# Reading a nanobody interface on ParE

The target is ParE, a plasmid stabilization system protein from Rhizobiaceae, or possibly one domain of it. The site spans strands, loops and a helical stretch near the C-terminus.

Target sequence: MEVVYLPQAVADLRWMRRYYVSIFPQGAKRAREQVVATERLLSGNPHVGEMLGIADVREFPIRRTPFTFIYRIRSERVEILRVWDQRGDPGRFSV

The binder is a nanobody, numbered sequentially rather than by an antibody scheme, with binding loops CDR1, CDR2 and CDR3.

Starting nanobody: QVQLVESGGGLVQAGGSLRLSCAASGSLSLISRLGWYRQAPGKERELVAAIKRSSTRTYYADSVKGRFTISRDNAKNTVYLQMNSLKPEDTAVYYCAAIDVLLQKIYWGQGTQVTVSS

Predicted complex (target, then binder):
């Protein structure tokens, strides 16, 4: 099943990459590898994520990172809605 | 709109315990997590603990693991933070938070002061 990033998730990925470049540049390659591995897992096993309790939205952690895919399943694809930082940086998410 | 009301803060000696409560009300249908942040003077607000609305799964900051426990009462839409073995560095304003991960938006309570004396 194809994995597609919606526009908000693309922006989240850019923030995640900037975080690794600025804080943990040595870990950036491994984080990228974990993202790819998680994409492949969801592509083959789209129902593995825990239901979020909101509509048909699920979440699945990106191993060895503080990040989690927030996604939903459509008939022909897995749609990544957000890439959530479990540490919840308020500077990024404040109202 | 979301309303959050904290209670249970106060002054306690190091090694002591406190239990914080947060009653959530309003439009909670899109809220995926409830949690606690804290902010010490001159520091940035940081996530302390969170609990998912749909499960019993929790998150803790490394600095509080093993000492703090988050829990909830779904019937009352209330989240609790049990804080044990308190240290002076736990001194902060503690904010209840309701988290919408889809919008990446955090709704804040007014905060409750926790002061841990040595």
């Amino acid at each position: 099943m194809e994995v597609v990033y919606l526009p908000q998730a693309v922006a989240d990925l850019r923030w995640m990459r900037r975080y690794y470049v600025s804080i943990f540049p040595q870990g950036a390659k491994r984080a990228r590898e974990q993202v790819v591995a998680t994409e492949r897992l969801l592509s083959g096993n789209p129902h593995v994520g825990e239901m979020l309790g909101i509509a048909d939205v699920r979440e699945f952690p990106i191993r060895r990172t503080p990040f989690t895919f927030i996604y939903r399943i459509r008939s022909e694809r897995v749609e990544i809605l957000r890439v959530w930082d479990q540490r919840g940086d308020p500077g990024r998410f404040s109202v | 709109q979301v309303q959050l009301v904290e209670s249970g803060g106060g002054l306690v000696q190091a090694g002591g315990s406190l239990r914080l409560s947060c009653a959530a009300s309003g439009s909670l249908s899109l809220i995926s997590r409830l949690g606690w942040y804290r902010q010490a003077p001159g520091k940035e607000r940081e996530l302390v603990a969170a609990i998912k609305r749909s499960s019993t799964r929790t998150y803790y900051a490394d600095s509080v693991k093993g000492r703090f426990t988050i829990s909830r009462d779904n019937a009352k839409n209330t989240v609790y933070l049990q804080m044990n073995s308190l240290k002076p560095e736990d001194t902060a304003v503690y904010y209840c938070a309701a988290i919408d991960v889809l919008l990446q938006k955090i709704y804040w309570g007014q905060g409750t002061q926790v002061t841990v004396s040595s």

Nothing was tested at the bench: structures and binding effects alike are model predictions. Each variant mutates the reference, the best nanobody so far, and is compared with it.

## The three binding loops

What does Leu30→Pro/Leu102→Asn do in CDR1 and CDR3?

Prediction: Binding is computed to be much weaker, with no reliable pose. Leu30 only grazes target Ile54, whereas Leu102 rests against target Val57 and Leu81 and hydrogen-bonds through its backbone to target Arg82. Polar asparagine may suit that greasy patch poorly, but proline could also distort CDR1.

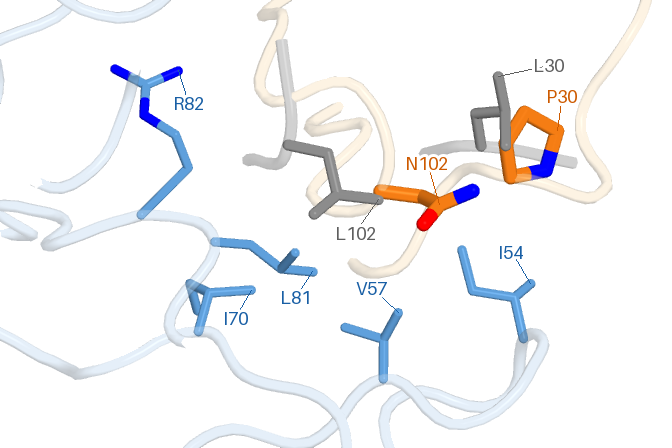
Leu30→Pro/Leu102→Asn near target Ile54, Val57 and Leu81, with old side chains gray, new ones orange and target residues blue. Only one of the repeated predictions is pictured each time, with dashes for its possible hydrogen bonds; the text goes by what most predictions agree on, which may be fewer bonds.

How does Arg57→His fare in CDR2?

Prediction: It ranks about level with the reference, which stays. A salt bridge to target Glu50 becomes a hydrogen bond, suggesting that a full positive charge is dispensable here.

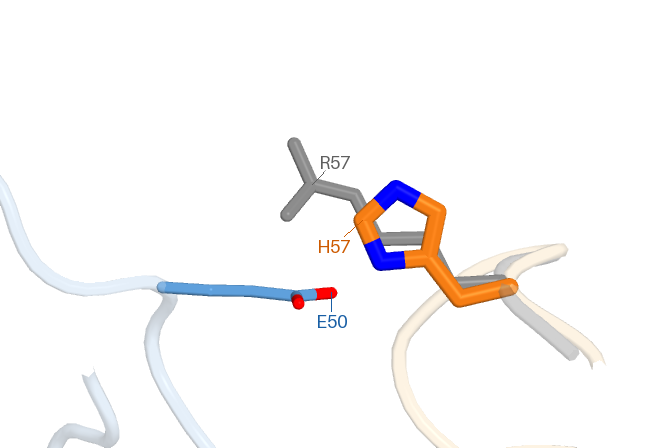
Arg57→His beside target Glu50.

What about Ser29→Gly in CDR1?

Prediction: Predicted binding is essentially unchanged, and the mutation is not kept. Either residue only skims target Ile54, so there is little contact to lose.

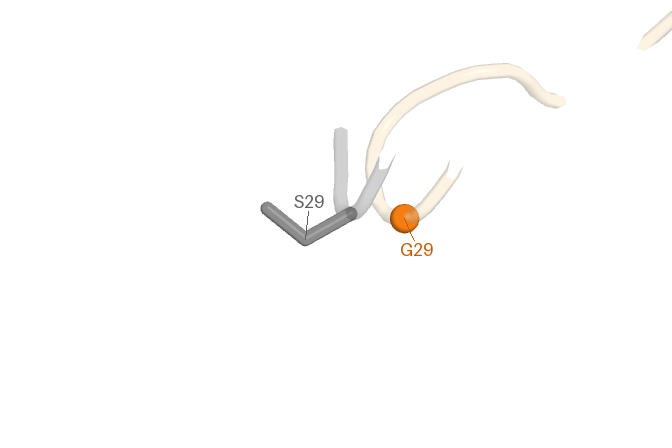
Ser29→Gly, with no target residue close enough to draw.

And Leu30→Ser, next door?

Prediction: Predicted binding is stronger, and this becomes the reference. Serine, like leucine, merely brushes target Ile54, so the contacts do not explain the gain. A small polar residue may simply suit a position with little to pack against.

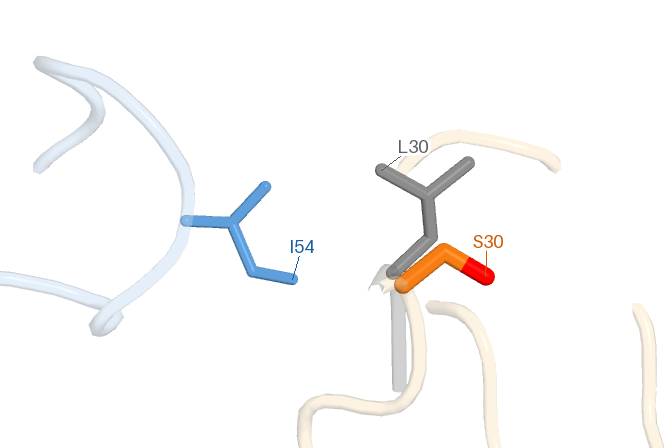
Leu30→Ser near target Ile54.

What follows from Arg57→Leu/Val101→Leu, in CDR2 and CDR3?

Prediction: The pair ranks far lower and cannot be placed with confidence. Leucine cannot form Arg57's salt bridge to target Glu50. Val101 nestles against target Ile70 and Trp84, where a longer side chain may not fit, though neither mutation is tested alone.

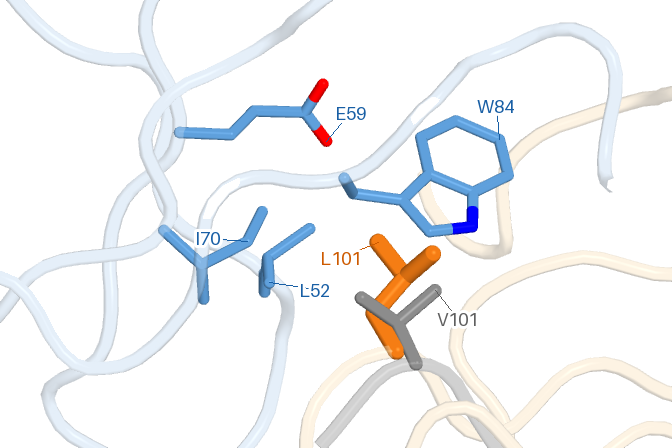
Val101→Leu among target Leu52, Ile70 and Trp84.

How does Tyr59→Ser/Leu102→Phe fare in the same loops?

Prediction: It is predicted to impair binding severely, leaving the pose uncertain. In the reference, Tyr59 lightly touches target Gln86 and Arg87, while Leu102 lies against target Val57 and Leu81. Phenylalanine keeps the hydrophobic character but may be too bulky; losing the tyrosine could also matter.

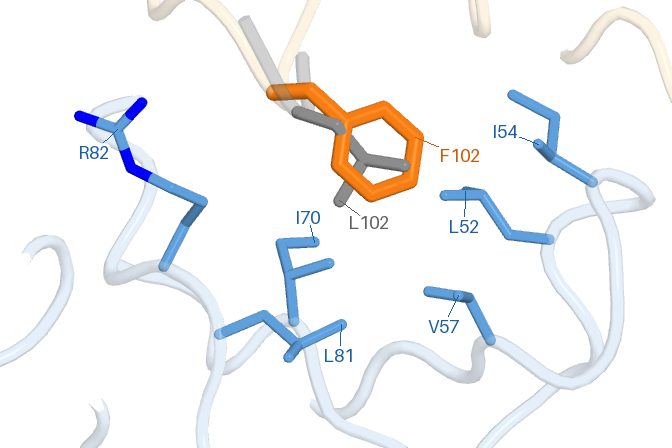
Leu102→Phe near target Val57, Leu81 and Arg82.

## Around the target's Leu52 loop

What happens with Ser32→Lys in CDR1?

Prediction: This single mutation is computed to be highly unfavorable, and no dependable pose emerges. Ser32 sits against target Leu52. A long, charged side chain probably finds neither room nor a partner on that hydrophobic surface.

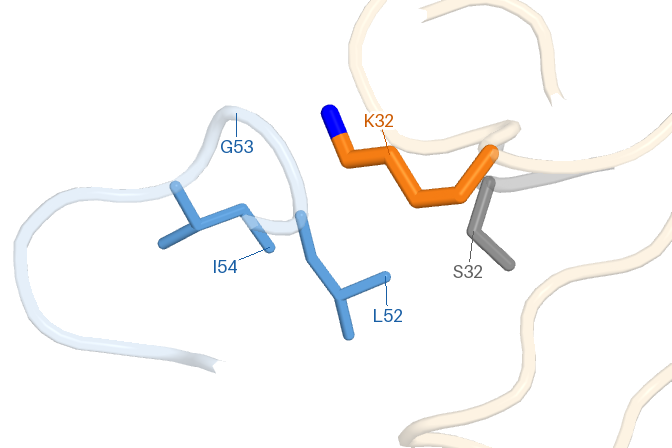
Ser32→Lys beside target Leu52, Gly53 and Ile54.

What does Ser32→Pro/Ser54→Arg do across CDR1 and CDR2?

Prediction: The variant ranks lower. Pro32 keeps the contact with target Leu52 and adds target Ile54. Arg54 leans on target Gly53 but gives up serine's hydrogen bonds to the backbone of target Met51 and Leu52. Arginine's bulk or proline's rigidity could be responsible.

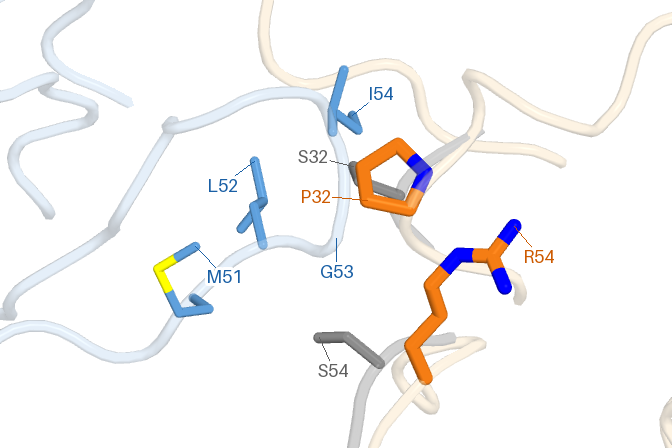
Ser32→Pro/Ser54→Arg along target Met51, Leu52, Gly53 and Ile54.

## Around the target's Trp84 and tail

How does Ser54→Ala/Gln104→Asn fare in CDR2 and CDR3?

Prediction: It is predicted to improve binding, and both mutations are carried forward. Ala54 loses serine's hydrogen bonds and only grazes the target loop. Asn104 gives up glutamine's bond to target Asp12, still packs against target Arg82 and Phe93, and hydrogen-bonds to target Trp84, Arg92 and Ser94, largely through backbone atoms.

Elsewhere, binder Ile99 meets target Phe93 and the backbone of binder Leu103 bonds to target Ser94, while binder Ile106 leaves target Pro90. A closer fit to the tail is a plausible cause, although neither mutation is isolated.

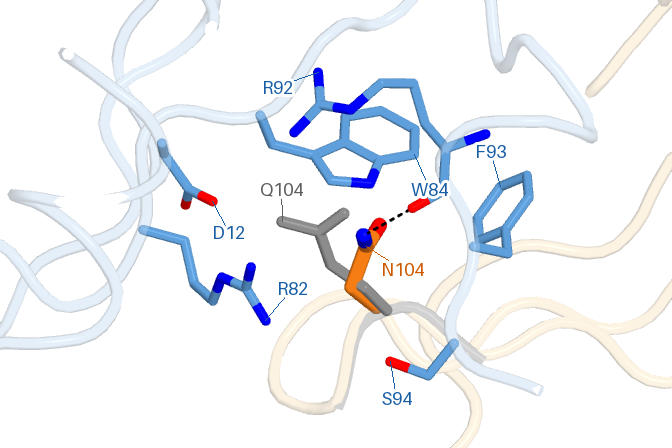
Gln104→Asn among target Asp12, Trp84, Arg92, Phe93 and Ser94.

What about Arg33→Tyr/Lys105→Leu, in CDR1 and CDR3?

Prediction: Predicted binding is far weaker, without a trustworthy pose. Arg33 forms a salt bridge with target Glu59 and lies against target Trp84; tyrosine cannot supply that charge. Lys105 only skims the target's tail, making Arg33 the likelier source of the loss.

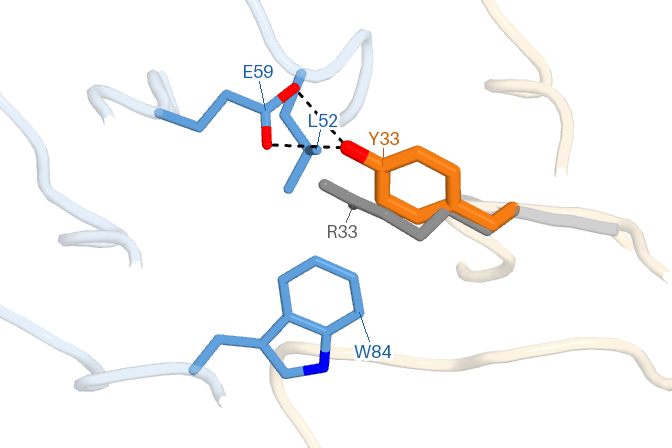
Arg33→Tyr near target Glu59 and Trp84.

What comes of Val101→Gly/Leu103→Gln within CDR3?

Prediction: The variant ranks far lower, and its placement is uncertain. Glycine removes the side chain that meets target Ile70 and Trp84, and may loosen the loop. Leu103 bonds to target Ser94 through its backbone, which glutamine could in principle do too.

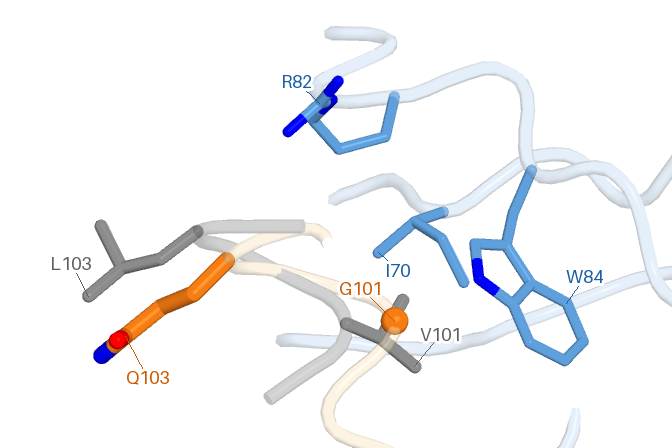
Val101→Gly/Leu103→Gln near target Ile70, Arg82 and Trp84.

How does Arg33→Lys/Leu103→Trp fare in CDR1 and CDR3?

Prediction: It is computed to be strongly unfavorable, with no convincing pose. Lysine keeps the charge but lacks arginine's flat guanidinium group, which may be needed to engage both target Glu59 and Trp84. Alternatively, tryptophan may crowd the spot where Leu103 meets target Ser94.

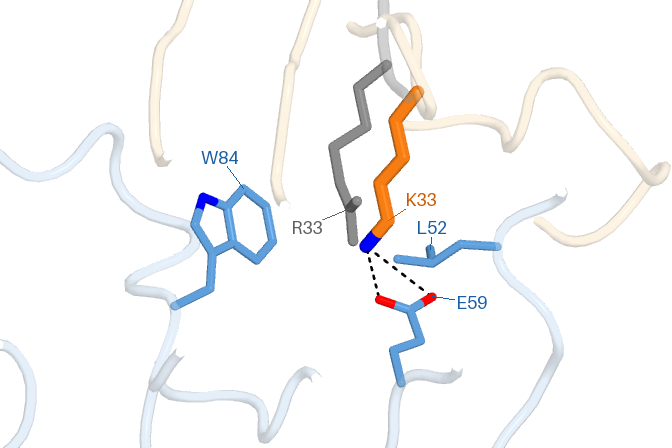
Arg33→Lys near target Glu59 and Trp84.

What does Asn104→Arg do in CDR3?

Prediction: Predicted binding is about the same, so Asn104 stays. Arginine gains a salt bridge to target Asp12 and keeps the backbone bonds to the tail. However, it brings positive charge near target Arg82 and Arg92, and the side-chain bond to target Trp84 and binder Leu103's bond to target Ser94 disappear. These effects may cancel.

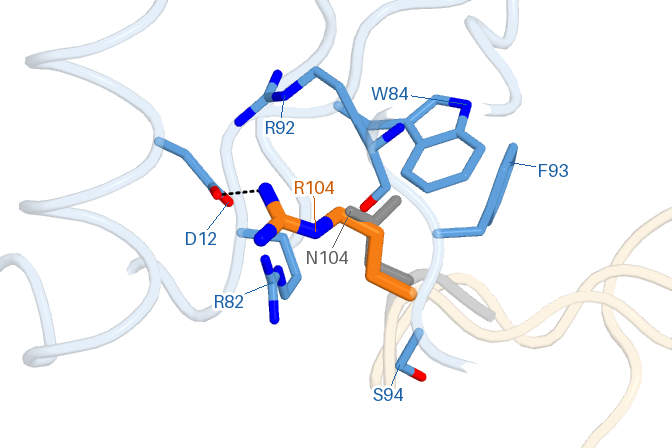
Asn104→Arg among target Asp12, Arg82, Trp84 and Arg92.

And Leu103→Ala, one residue earlier?

Prediction: The ranking hardly moves, and the reference stands. Alanine loses the backbone bond to target Ser94, while binder Arg33 gains a hydrogen bond to target Gln86. The leucine side chain appears to contribute little.

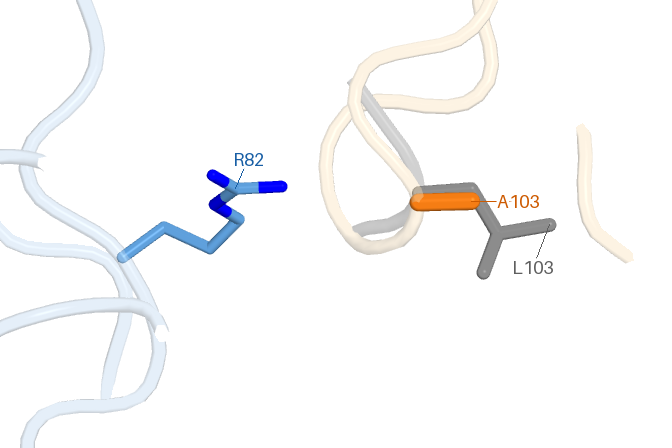
Leu103→Ala near target Arg82.

## The target's stretch from Glu50 to Glu59

What follows from Arg57→Thr/Leu102→Pro, in CDR2 and CDR3?

Prediction: The pair ranks higher and becomes the reference. Thr57 makes no lasting contact, giving up the salt bridge to target Glu50. Pro102 trades leucine's contacts with target Val57, Leu81 and Arg82 for packing against target Leu52 and Ile54, and binder Leu103 loses its bond to target Ser94. Proline may stiffen CDR3 while offering a compact hydrophobic face, but the credit cannot be divided.

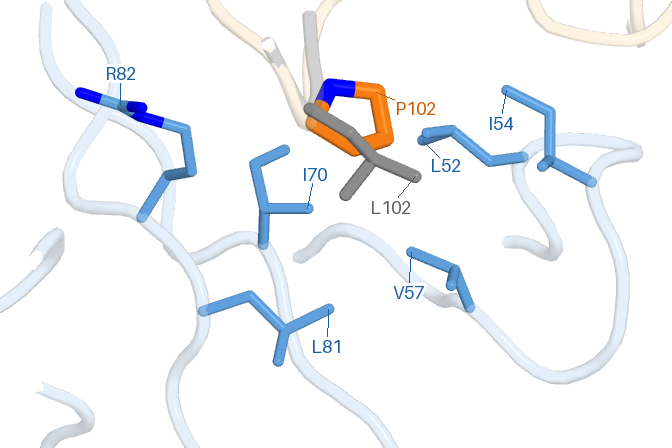
Leu102→Pro among target Leu52, Ile54, Val57 and Leu81.

How does Ala54→Leu/Ser55→Asp fare within CDR2?

Prediction: It is predicted to impair binding. Leu54 gains packing against target Leu52 and Gly53, but binder Ser32 loses its own contact with that leucine. Asp55 replaces a hydrogen bond to target Glu50 with a nearby like charge, so repulsion probably contributes.

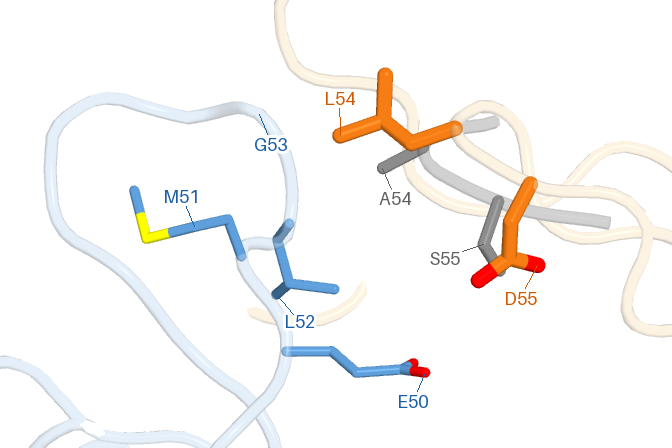
Ala54→Leu/Ser55→Asp beside target Glu50, Leu52 and Gly53.

What about Ser32→Asn/Leu103→Pro, in CDR1 and CDR3?

Prediction: Computed binding is much weaker, and the pose is unresolved. Asparagine is larger than the serine resting on target Leu52. Leu103 only brushes target Arg82 and Ser94, but a proline straight after Pro102 could bend the loop out of shape.

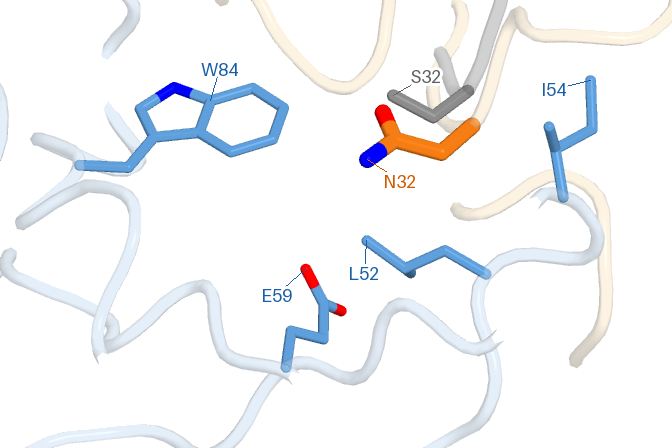
Ser32→Asn near target Leu52, Ile54, Glu59 and Trp84.

What happens with Lys52→Thr in CDR2?

Prediction: The variant ranks far lower. Lysine forms salt bridges with target Glu50 and Glu59, which the short, neutral threonine scarcely reaches. Binder Ser55 also loses its bond to target Glu50. New bonds to that glutamate from binder Thr56 and Thr57, and packing of binder Arg53 on target Gly53, apparently cannot replace the charge.

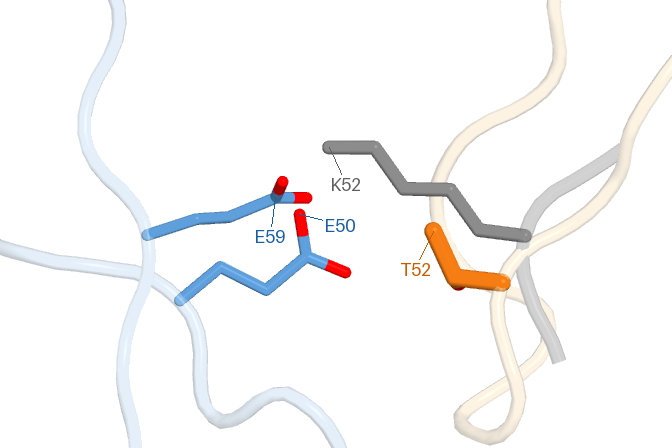
Lys52→Thr near target Glu50 and Glu59.

What does Ser32→Tyr/Ala54→Glu do across CDR1 and CDR2?

Prediction: It is computed to be very unfavorable, with no reliable placement. Tyrosine may overfill Ser32's space against target Leu52. Glutamate replaces an alanine that just skims the same target loop, adding negative charge near an already acidic stretch.

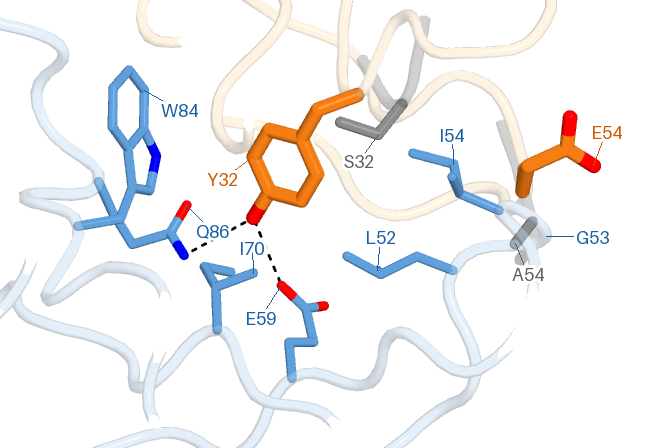
Ser32→Tyr/Ala54→Glu near target Leu52, Gly53, Ile54 and Glu59.

## What the predictions favor on ParE

The best design carries Leu30→Ser/Ser54→Ala/Arg57→Thr/Leu102→Pro/Gln104→Asn. Its predicted binding is far stronger than that of the starting nanobody, and its modelled interface is moderately confident.

Final nanobody: QVQLVESGGGLVQAGGSLRLSCAASGSLSSISRLGWYRQAPGKERELVAAIKRASTTTYYADSVKGRFTISRDNAKNTVYLQMNSLKPEDTAVYYCAAIDVPLNKIYWGQGTQVTVSS

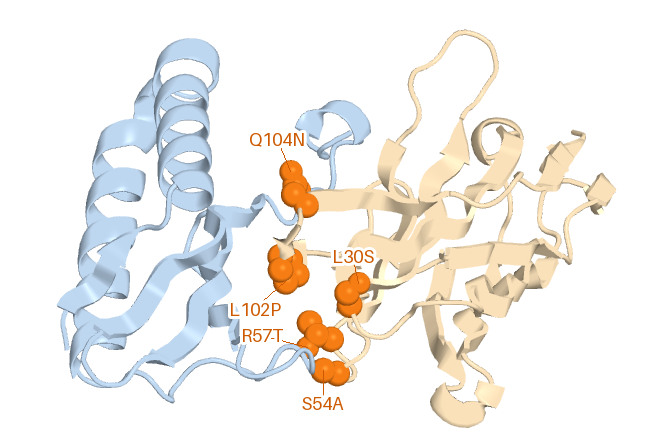
The final complex, with the target pale blue, the binder pale orange and side chains that differ from the start as orange spheres.

The predictions favor positive charge facing target Glu50 and Glu59. Binder Lys52 is the clearest case, supported by Arg33, which also covers target Trp84, and by a neutral hydrogen-bond donor at Ser55. The charge at binder position 57 appears optional.

On the hydrophobic surface of target Leu52, Ile54, Ile70 and Trp84, the predictions favor compact binder residues: Ser32, Val101 and Pro102. Serine at binder position 30 and alanine at 54 suit the margins. Along the target's tail, binder Asn104 supplies hydrogen bonds, though arginine ranks similarly. Binder Ile99 and Ile106 pack against target Phe93, and framework Tyr37 and Trp108 against target Pro90, but these positions are never varied.

The predictions argue most directly against removing binder Lys52 or placing lysine at binder position 32. With less certainty, because the evidence comes from paired mutations, they also disfavor replacing Arg33 or Val101, adding bulk at binder positions 32, 54 or 102, and putting acidic side chains near target Glu50.